# Reading a nanobody interface against a DUF47 family protein

The target is a DUF47 family protein from Mesorhizobium: MTKKDSSAARTRAISAAVRRFPQFELAIYRLMDRSESFRDMCEELADAEFALSKVDEIRLELREPRRVEWEELVDRLVDEVGAVLNTDAVRKSATTPWPPR

The starting nanobody, numbered sequentially rather than by an antibody scheme: QVQLVESGGGLVQPGGSLRLSCAASGRSARIVGMNWVRQPPGKGLEWVSGIYGPGGWTTYADSVEGRFTIIRDNDKKMVYLQMTSLKTEDTAVYYCAKGVSFGSVNGLDYEGQGTQVTVSS

A model of the two together, with the target as the first chain:
Amino acid sequence: MTKKDSSAARTRAISAAVRRFPQFELAIYRLMDRSESFRDMCEELADAEFALSKVDEIRLELREPRRVEWEELVDRLVDEVGAVLNTDAVRKSATTPWPPR
Amino acid sequence: QVQLVESGGGLVQPGGSLRLSCAASGRSARIVGMNWVRQPPGKGLEWVSGIYGPGGWTTYADSVEGRFTIIRDNDKKMVYLQMTSLKTEDTAVYYCAKGVSFGSVNGLDYEGQGTQVTVSS
Repeated sequence: MTKKDSSAARTRAISAAVRRFPQFELAIYRLMDRSESFRDMCEELADAEFALSKVDEIRLELREPRRVEWEELVDRLVDEVGAVLNTDAVRKSATTPWPPR
Repeated sequence: QVQLVESGGGLVQPGGSLRLSCAASGRSARIVGMNWVRQPPGKGLEWVSGIYGPGGWTTYADSVEGRFTIIRDNDKKMVYLQMTSLKTEDTAVYYCAKGVSFGSVNGLDYEGQGTQVTVSS
């Protein structure tokens, strides 16, 4: 019994990552297929952004503290995704046998 | 290797109480979101409650609000569902699930066997 629509979840995760790192779009697709850890990271980013989009639905006095908490979480997740993408880019560059230009 | 393990179910009479537990491990123990969903006999899954984010934003289905309380212990990587004033319609297998949905089972990730709650006289 499937409890999750994996196509929709994958689409949201990819979209969340590409929105932040459009220069890494091809690497994002590749890592989504090859790395469970990267996939989870991007799904968490999508979830955190979804939660942030709902912050205006809570009591007014709680909105700003919740917004700050979720913004900090999103920032941390963006940093984590970025670190993976940058590490991947360095690895690919290190396997290029000739100098650029 | 099971990342979410539910326990605490049982047979209770209407009006009774139970506390369900969910042990989380690995990456699923991150504090983005955890939920309880349930499957009544012969029916599909329905969302029950969620607790989201570092500050613990709690949400409940209308049918359980005021009777159920979702609780999170980050140090022990546990999530609980404290159920009171149980009714026969609360009979179901209860699962904990990772994700943020605010009332939908779509997009939630659950892998445990669940725990049976039976409310019967």

All structures here, and all verdicts on whether a mutation raises, lowers or preserves binding, are computed rather than measured.

## The Phe50 patch and its acidic neighbours

Adding Val32 to Gln and Val100 to Arg to the binder is predicted to make binding far weaker. In the parent sequence, meaning the best design so far, Val32 rests against target Glu44 and Asp47, and Val100 against Asp47, Phe50 and Ala51. The variant has no reliable bound model. Longer polar side chains may fit poorly where compact valines sit, but neither mutation is tested alone.

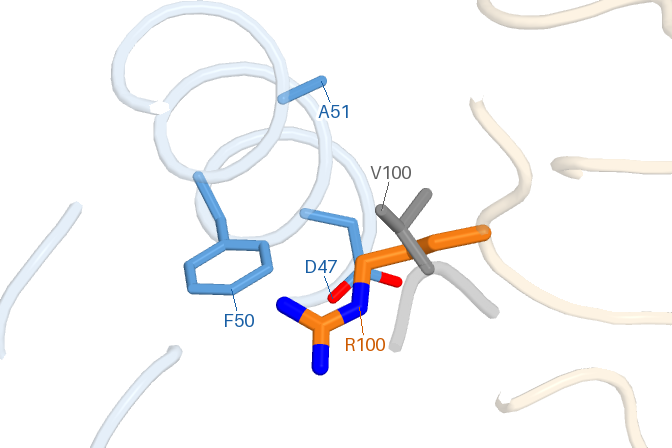
Binder Val100 to Arg, with the old side chain gray, the new one orange, and target Asp47, Phe50 and Ala51 blue. Dashes in these pictures mark polar contacts in a single prediction; the text follows the consensus of the predictions, so the two can differ.

Should binder Ser101 be changed to Lys, predicted recognition of the target continues essentially unaltered. Either residue only grazes target Phe50, which suggests room for a longer side chain. Contacts appear elsewhere, including binder Trp57 against target Trp70, without a clear benefit, and the parent sequence keeps serine.

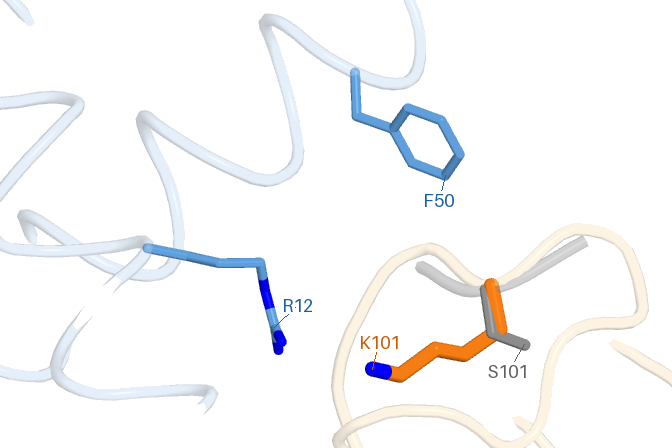
Binder Ser101 to Lys, with target Arg12 and Phe50.

With Gly56 to Leu and Gly99 to Ala in the binder, computed binding comes out weaker than for the parent sequence. Gly56 has no steady partner and Gly99 only brushes target Asp47, so their contacts do not explain why the variant cannot be placed with confidence. One or both sites may need glycine's small size or backbone freedom.

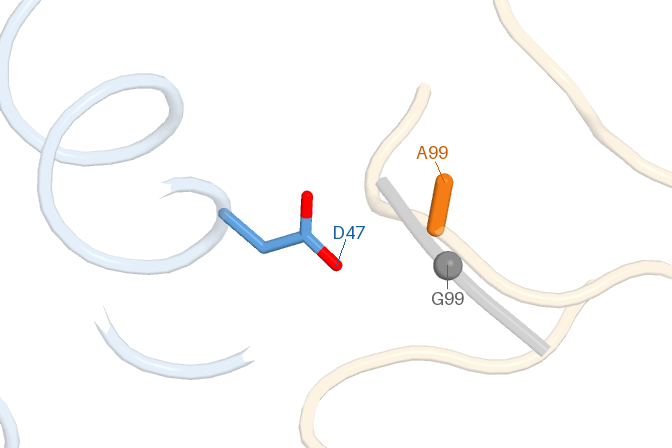
Binder Gly99 to Ala, with target Asp47.

For the variant with binder Arg27 to His and Val100 to Trp, modelled binding deteriorates. In the parent sequence, Arg27 lies against target Asp40 and Glu44 and forms salt bridges with Glu44 and Glu80. Histidine is shorter and mostly neutral, while tryptophan may overfill the valine's site. Either could explain why no dependable complex emerges.

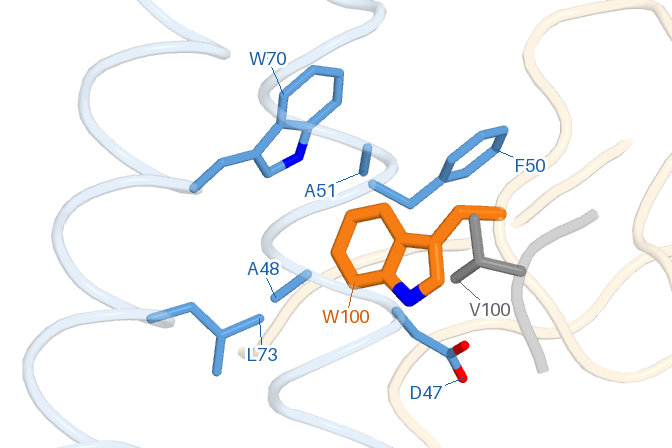
Binder Val100 to Trp, with target residues including Asp47, Phe50, Ala51 and Trp70.

Introducing Arg30 to Trp and Tyr52 to Trp into the binder is expected to weaken binding. The first mutation removes the charge that pairs with target Glu44 and Glu80, and the second enlarges a ring that already meets target Trp70. The variant's placement is uncertain, and the two effects cannot be separated.

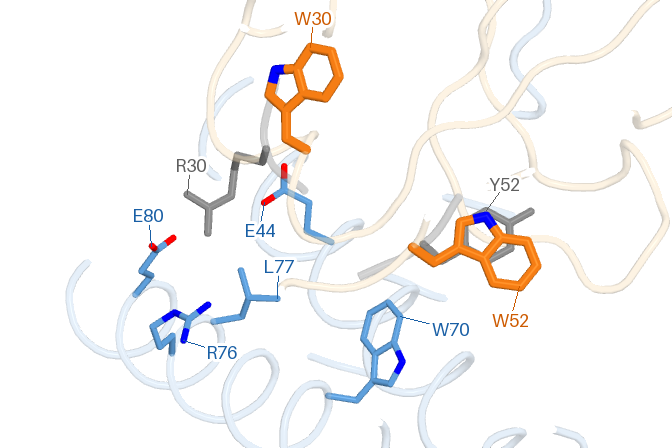
Binder Tyr52 to Trp and Arg30 to Trp, with target residues including Glu44, Trp70 and Glu80.

Should binder Val100 go to Arg and Ser101 to Phe, recognition is predicted to deteriorate. Valine's packing on target Asp47, Phe50 and Ala51 gives way to no well-defined arrangement. Both variants containing Arg100 fare poorly, hinting that a nearby aspartate is not enough to make a site suit arginine, although each carries a second mutation.

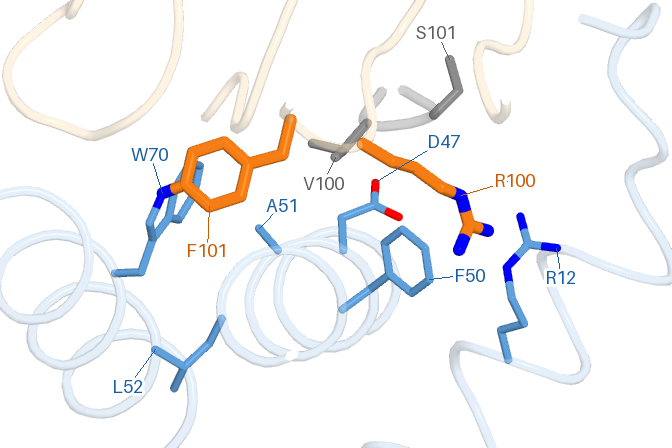
Binder Val100 to Arg and Ser101 to Phe, with target residues including Arg12, Asp47, Phe50 and Ala51.

With binder Val100 to Asn alone, predicted binding comes out weaker than for the parent sequence, and the complex is poorly defined. Asparagine is close to valine in size, so bulk is an unlikely cause. Its amide is probably costly to strip of water against target Phe50 and Ala51. Together, the variants at this position suggest a need for something both compact and nonpolar.

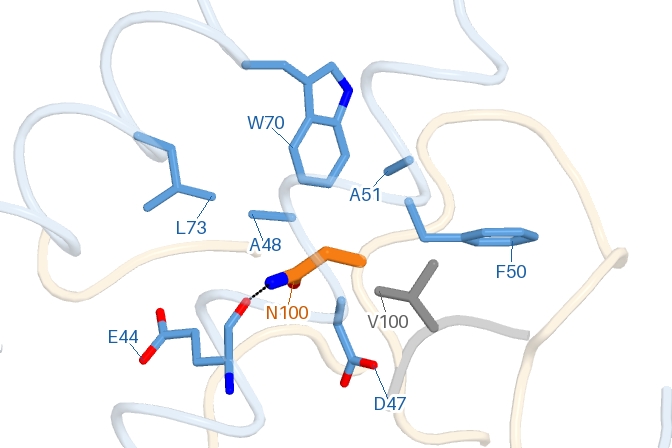
Binder Val100 to Asn, with target residues including Asp47, Phe50 and Ala51.

## Around Trp70 and the target's N-terminus

For the variant with binder Arg30 to His and Gly53 to Arg, binding is expected to decline. The arginine that pairs with target Glu44 and Glu80 is gone, and a long side chain replaces a glycine that skims target Trp70. Lost charge and crowding are both plausible, but there is no trustworthy structure to decide between them. The starting design remains the parent sequence.

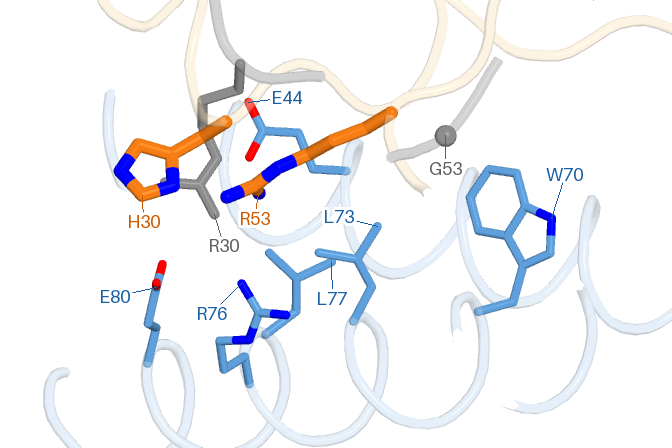
Binder Gly53 to Arg and Arg30 to His, with target residues including Glu44, Trp70, Arg76 and Glu80.

Adding Tyr110 to Lys to the binder should leave computed binding about the same. Tyrosine makes glancing contact with target Thr2 and Lys3, and lysine with Thr2 alone, while binder Trp57 picks up target Trp70. So lightly engaged a position seems tolerant, and the mutation is not carried forward.

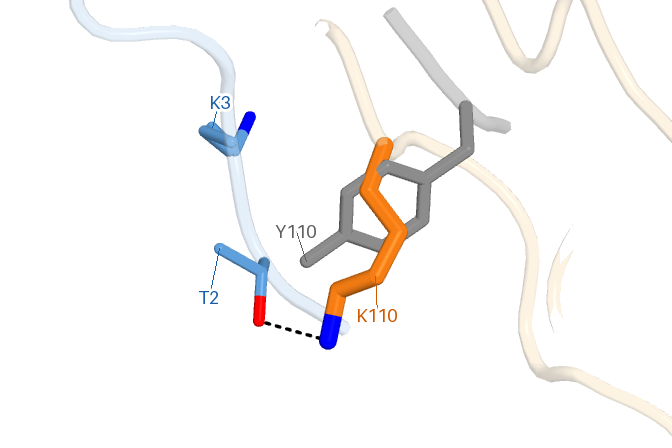
Binder Tyr110 to Lys, with target Thr2 and Lys3.

Should binder Gly53 be changed to Asp, predicted recognition improves, and this variant becomes the parent sequence. The aspartate itself only brushes target Trp70 and Leu73. However, binder Pro54 now packs against Trp70 and makes a backbone hydrogen bond to it, and binder Gln1 gains a backbone hydrogen bond to target Glu36. Binder Arg27 meanwhile loses its salt bridges. The benefit therefore looks indirect, perhaps a reseating of the loop.

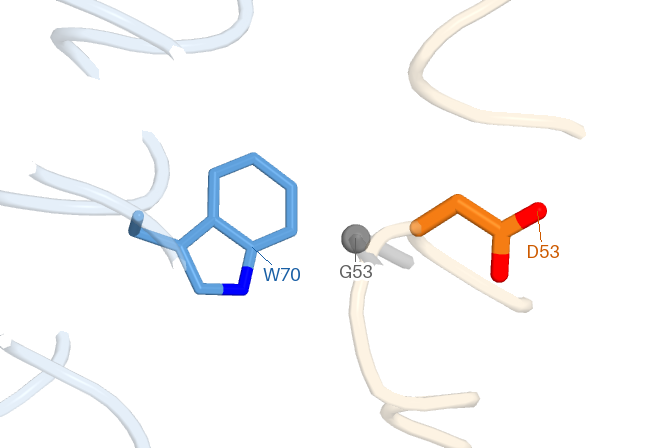
Binder Gly53 to Asp, with target Trp70.

With binder Gly55 to Ser, modelled binding comes out weaker than for the new parent sequence. Glycine lightly touches target Arg66 and Glu69, whereas serine hydrogen-bonds to Glu69 through both backbone and side chain. Yet the binder shifts: its Val32 and Tyr52 lose their packing on target Trp70, and the backbone hydrogen bond to that residue passes from Pro54 to Asp53. The added bonds apparently fail to repay the lost packing, so glycine stays.

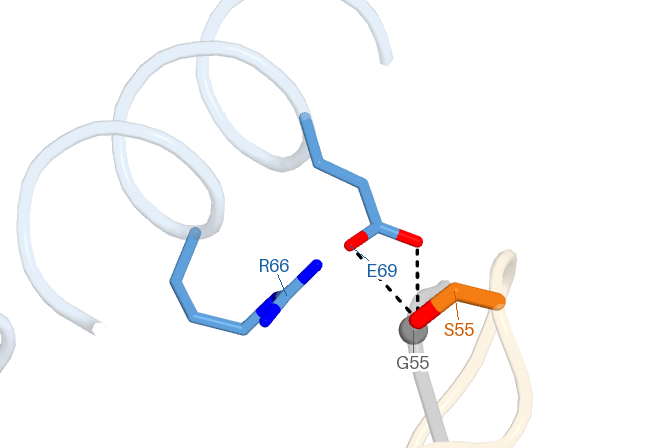
Binder Gly55 to Ser, with target Arg66 and Glu69.

## The surface near Glu43

For the variant with binder Asp109 to Ala, binding is predicted to improve. Asp109 sits close to target Glu43, placing negative charges together, while alanine has no steady target contact. Relief of repulsion is the likely explanation, and it requires no new contact. Ala109 joins Asp53 in the parent sequence.

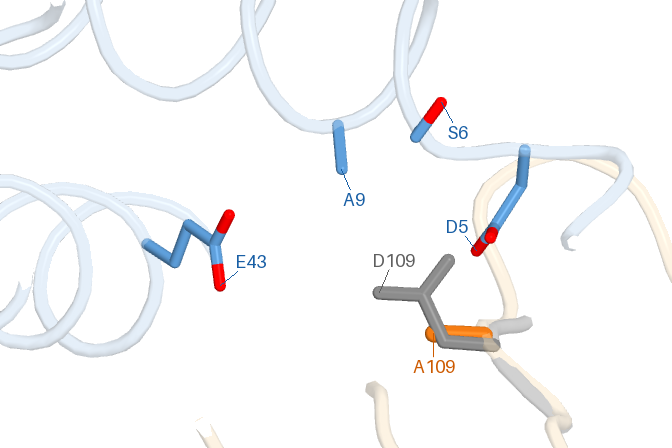
Binder Asp109 to Ala, with target Asp5, Ser6, Ala9 and Glu43.

## The stretch from Ile58 to Trp70

Making Asp53 to Gly and Trp57 to Tyr in the binder is expected to tighten binding, and both mutations enter the parent sequence. Trp57 spreads across target Ala51, Lys54, Val55, Ile58, Arg66 and Trp70, whereas tyrosine settles on Ile58, Leu62, Arg66 and Trp70. The restored Gly53 only skims target Glu69 and Trp70.

The binder also shifts. Its Arg27 regains salt bridges with target Glu44 and Glu80, while its Arg30 loses the bridge to Glu80. The smaller ring may seat better, but the gain belongs to the pair of mutations.

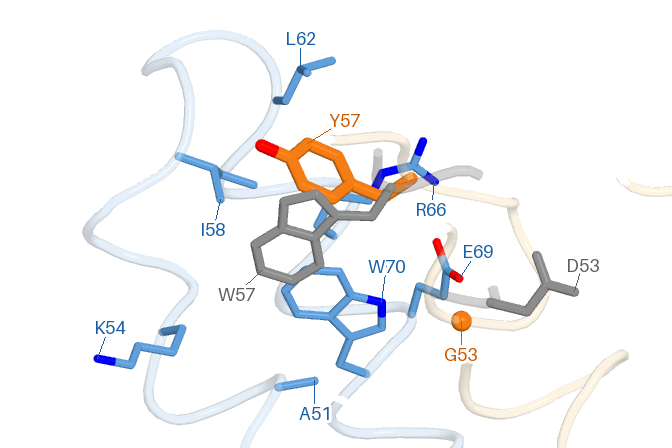
Binder Trp57 to Tyr and Asp53 to Gly, with target residues including Ile58, Leu62, Arg66 and Trp70.

Should binder Pro54 be changed to Asn, predicted recognition deteriorates sharply. Proline lies against target Glu69, and the variant finds no convincing bound position. Proline's ring both restrains the backbone and offers a nonpolar surface, so the more flexible, polar asparagine may cost loop shape as well as packing.

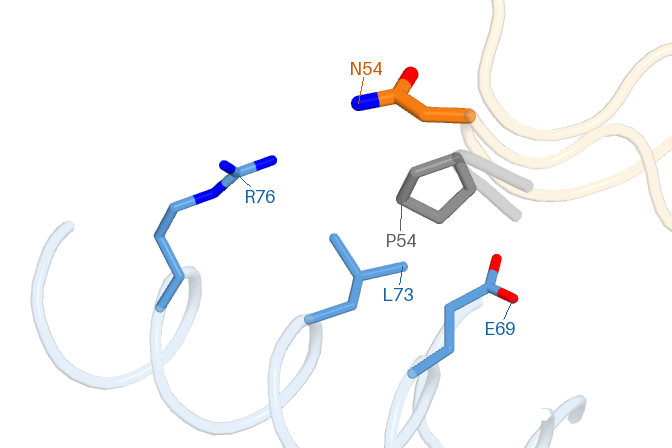
Binder Pro54 to Asn, laid onto the parent sequence's pose, with target Glu69, Leu73 and Arg76.

With binder Tyr52 to Arg, computed binding comes out far weaker than for the parent sequence. Here Tyr52 only grazes target Glu69 and Trp70, and the variant cannot be reliably positioned. Such light contacts do not explain so large a loss, although the ring might support the surrounding loop.

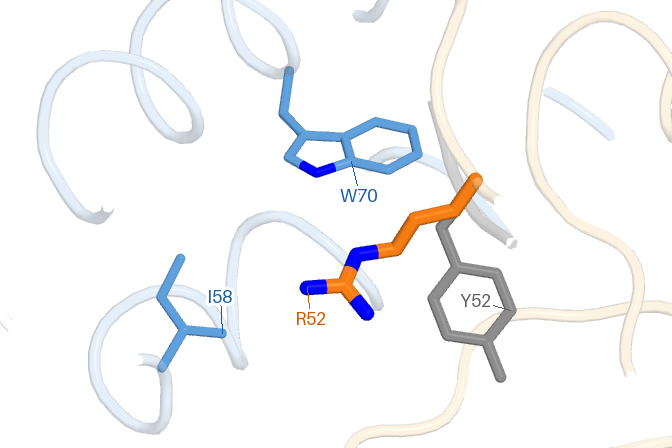
Binder Tyr52 to Arg, with target Ile58 and Trp70.

For the variant with binder Tyr57 to Val, modelled binding falls steeply. Valine keeps contact with target Arg66 but no longer packs against Ile58, Leu62 or Trp70. Binder Phe102 also loses Trp70, although binder Tyr52 gains it. Nonpolar character alone seems insufficient where the surface calls for the reach of a ring.

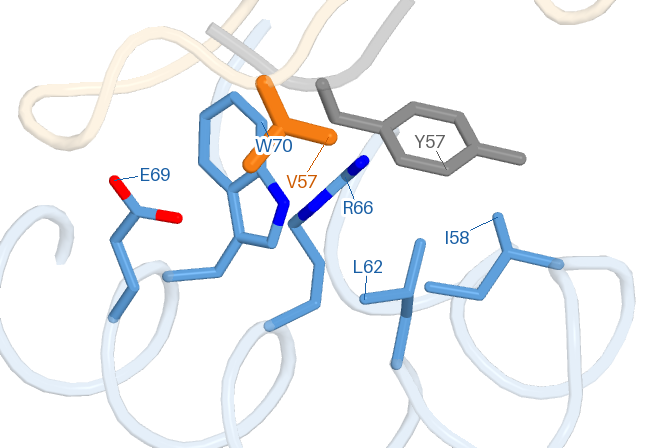
Binder Tyr57 to Val, with target Ile58, Leu62, Arg66, Glu69 and Trp70.

## The interface as a whole

The best design overall differs from the start by Trp57 to Tyr and Asp109 to Ala, position 53 having returned to glycine. It is predicted to bind far better than the start, with moderate confidence in the modelled interface.

Its sequence: QVQLVESGGGLVQPGGSLRLSCAASGRSARIVGMNWVRQPPGKGLEWVSGIYGPGGYTTYADSVEGRFTIIRDNDKKMVYLQMTSLKTEDTAVYYCAKGVSFGSVNGLAYEGQGTQVTVSS

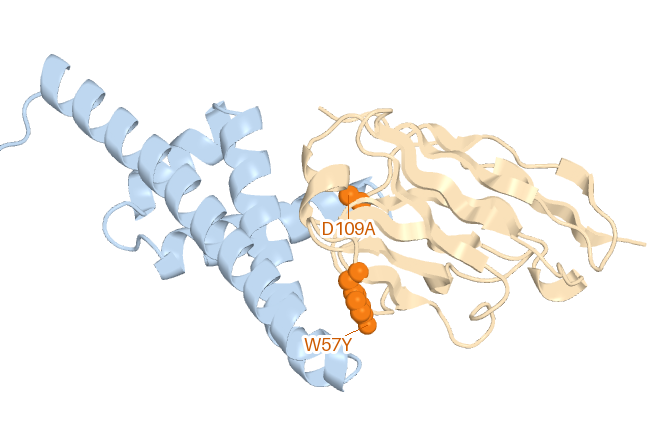
The whole final complex, with the target pale blue, the binder pale orange, and binder Tyr57 and Ala109 as orange spheres.

Against this target, the predictions favor an aromatic side chain at binder position 57, with tyrosine spanning target Ile58, Leu62, Arg66 and Trp70. They favor a compact nonpolar residue at binder position 100, against target Asp47, Phe50 and Ala51. Binder Val32 on target Glu44 and Asp47, and binder Phe102 on target Ala51, Lys54 and Trp70, extend the packing, though neither is tested alone.

The target's acidic surface appears to suit positive partners: binder Arg27 pairs with target Glu44 and Glu80, and binder Lys98 with target Glu43, near which a small neutral residue at binder position 109 is preferred to aspartate. The predictions also favor keeping binder Tyr52, Pro54 and Gly55. They argue against polar or bulky residues at position 100, a short side chain at 57, and hydrogen bonds gained at the expense of packing on target Trp70.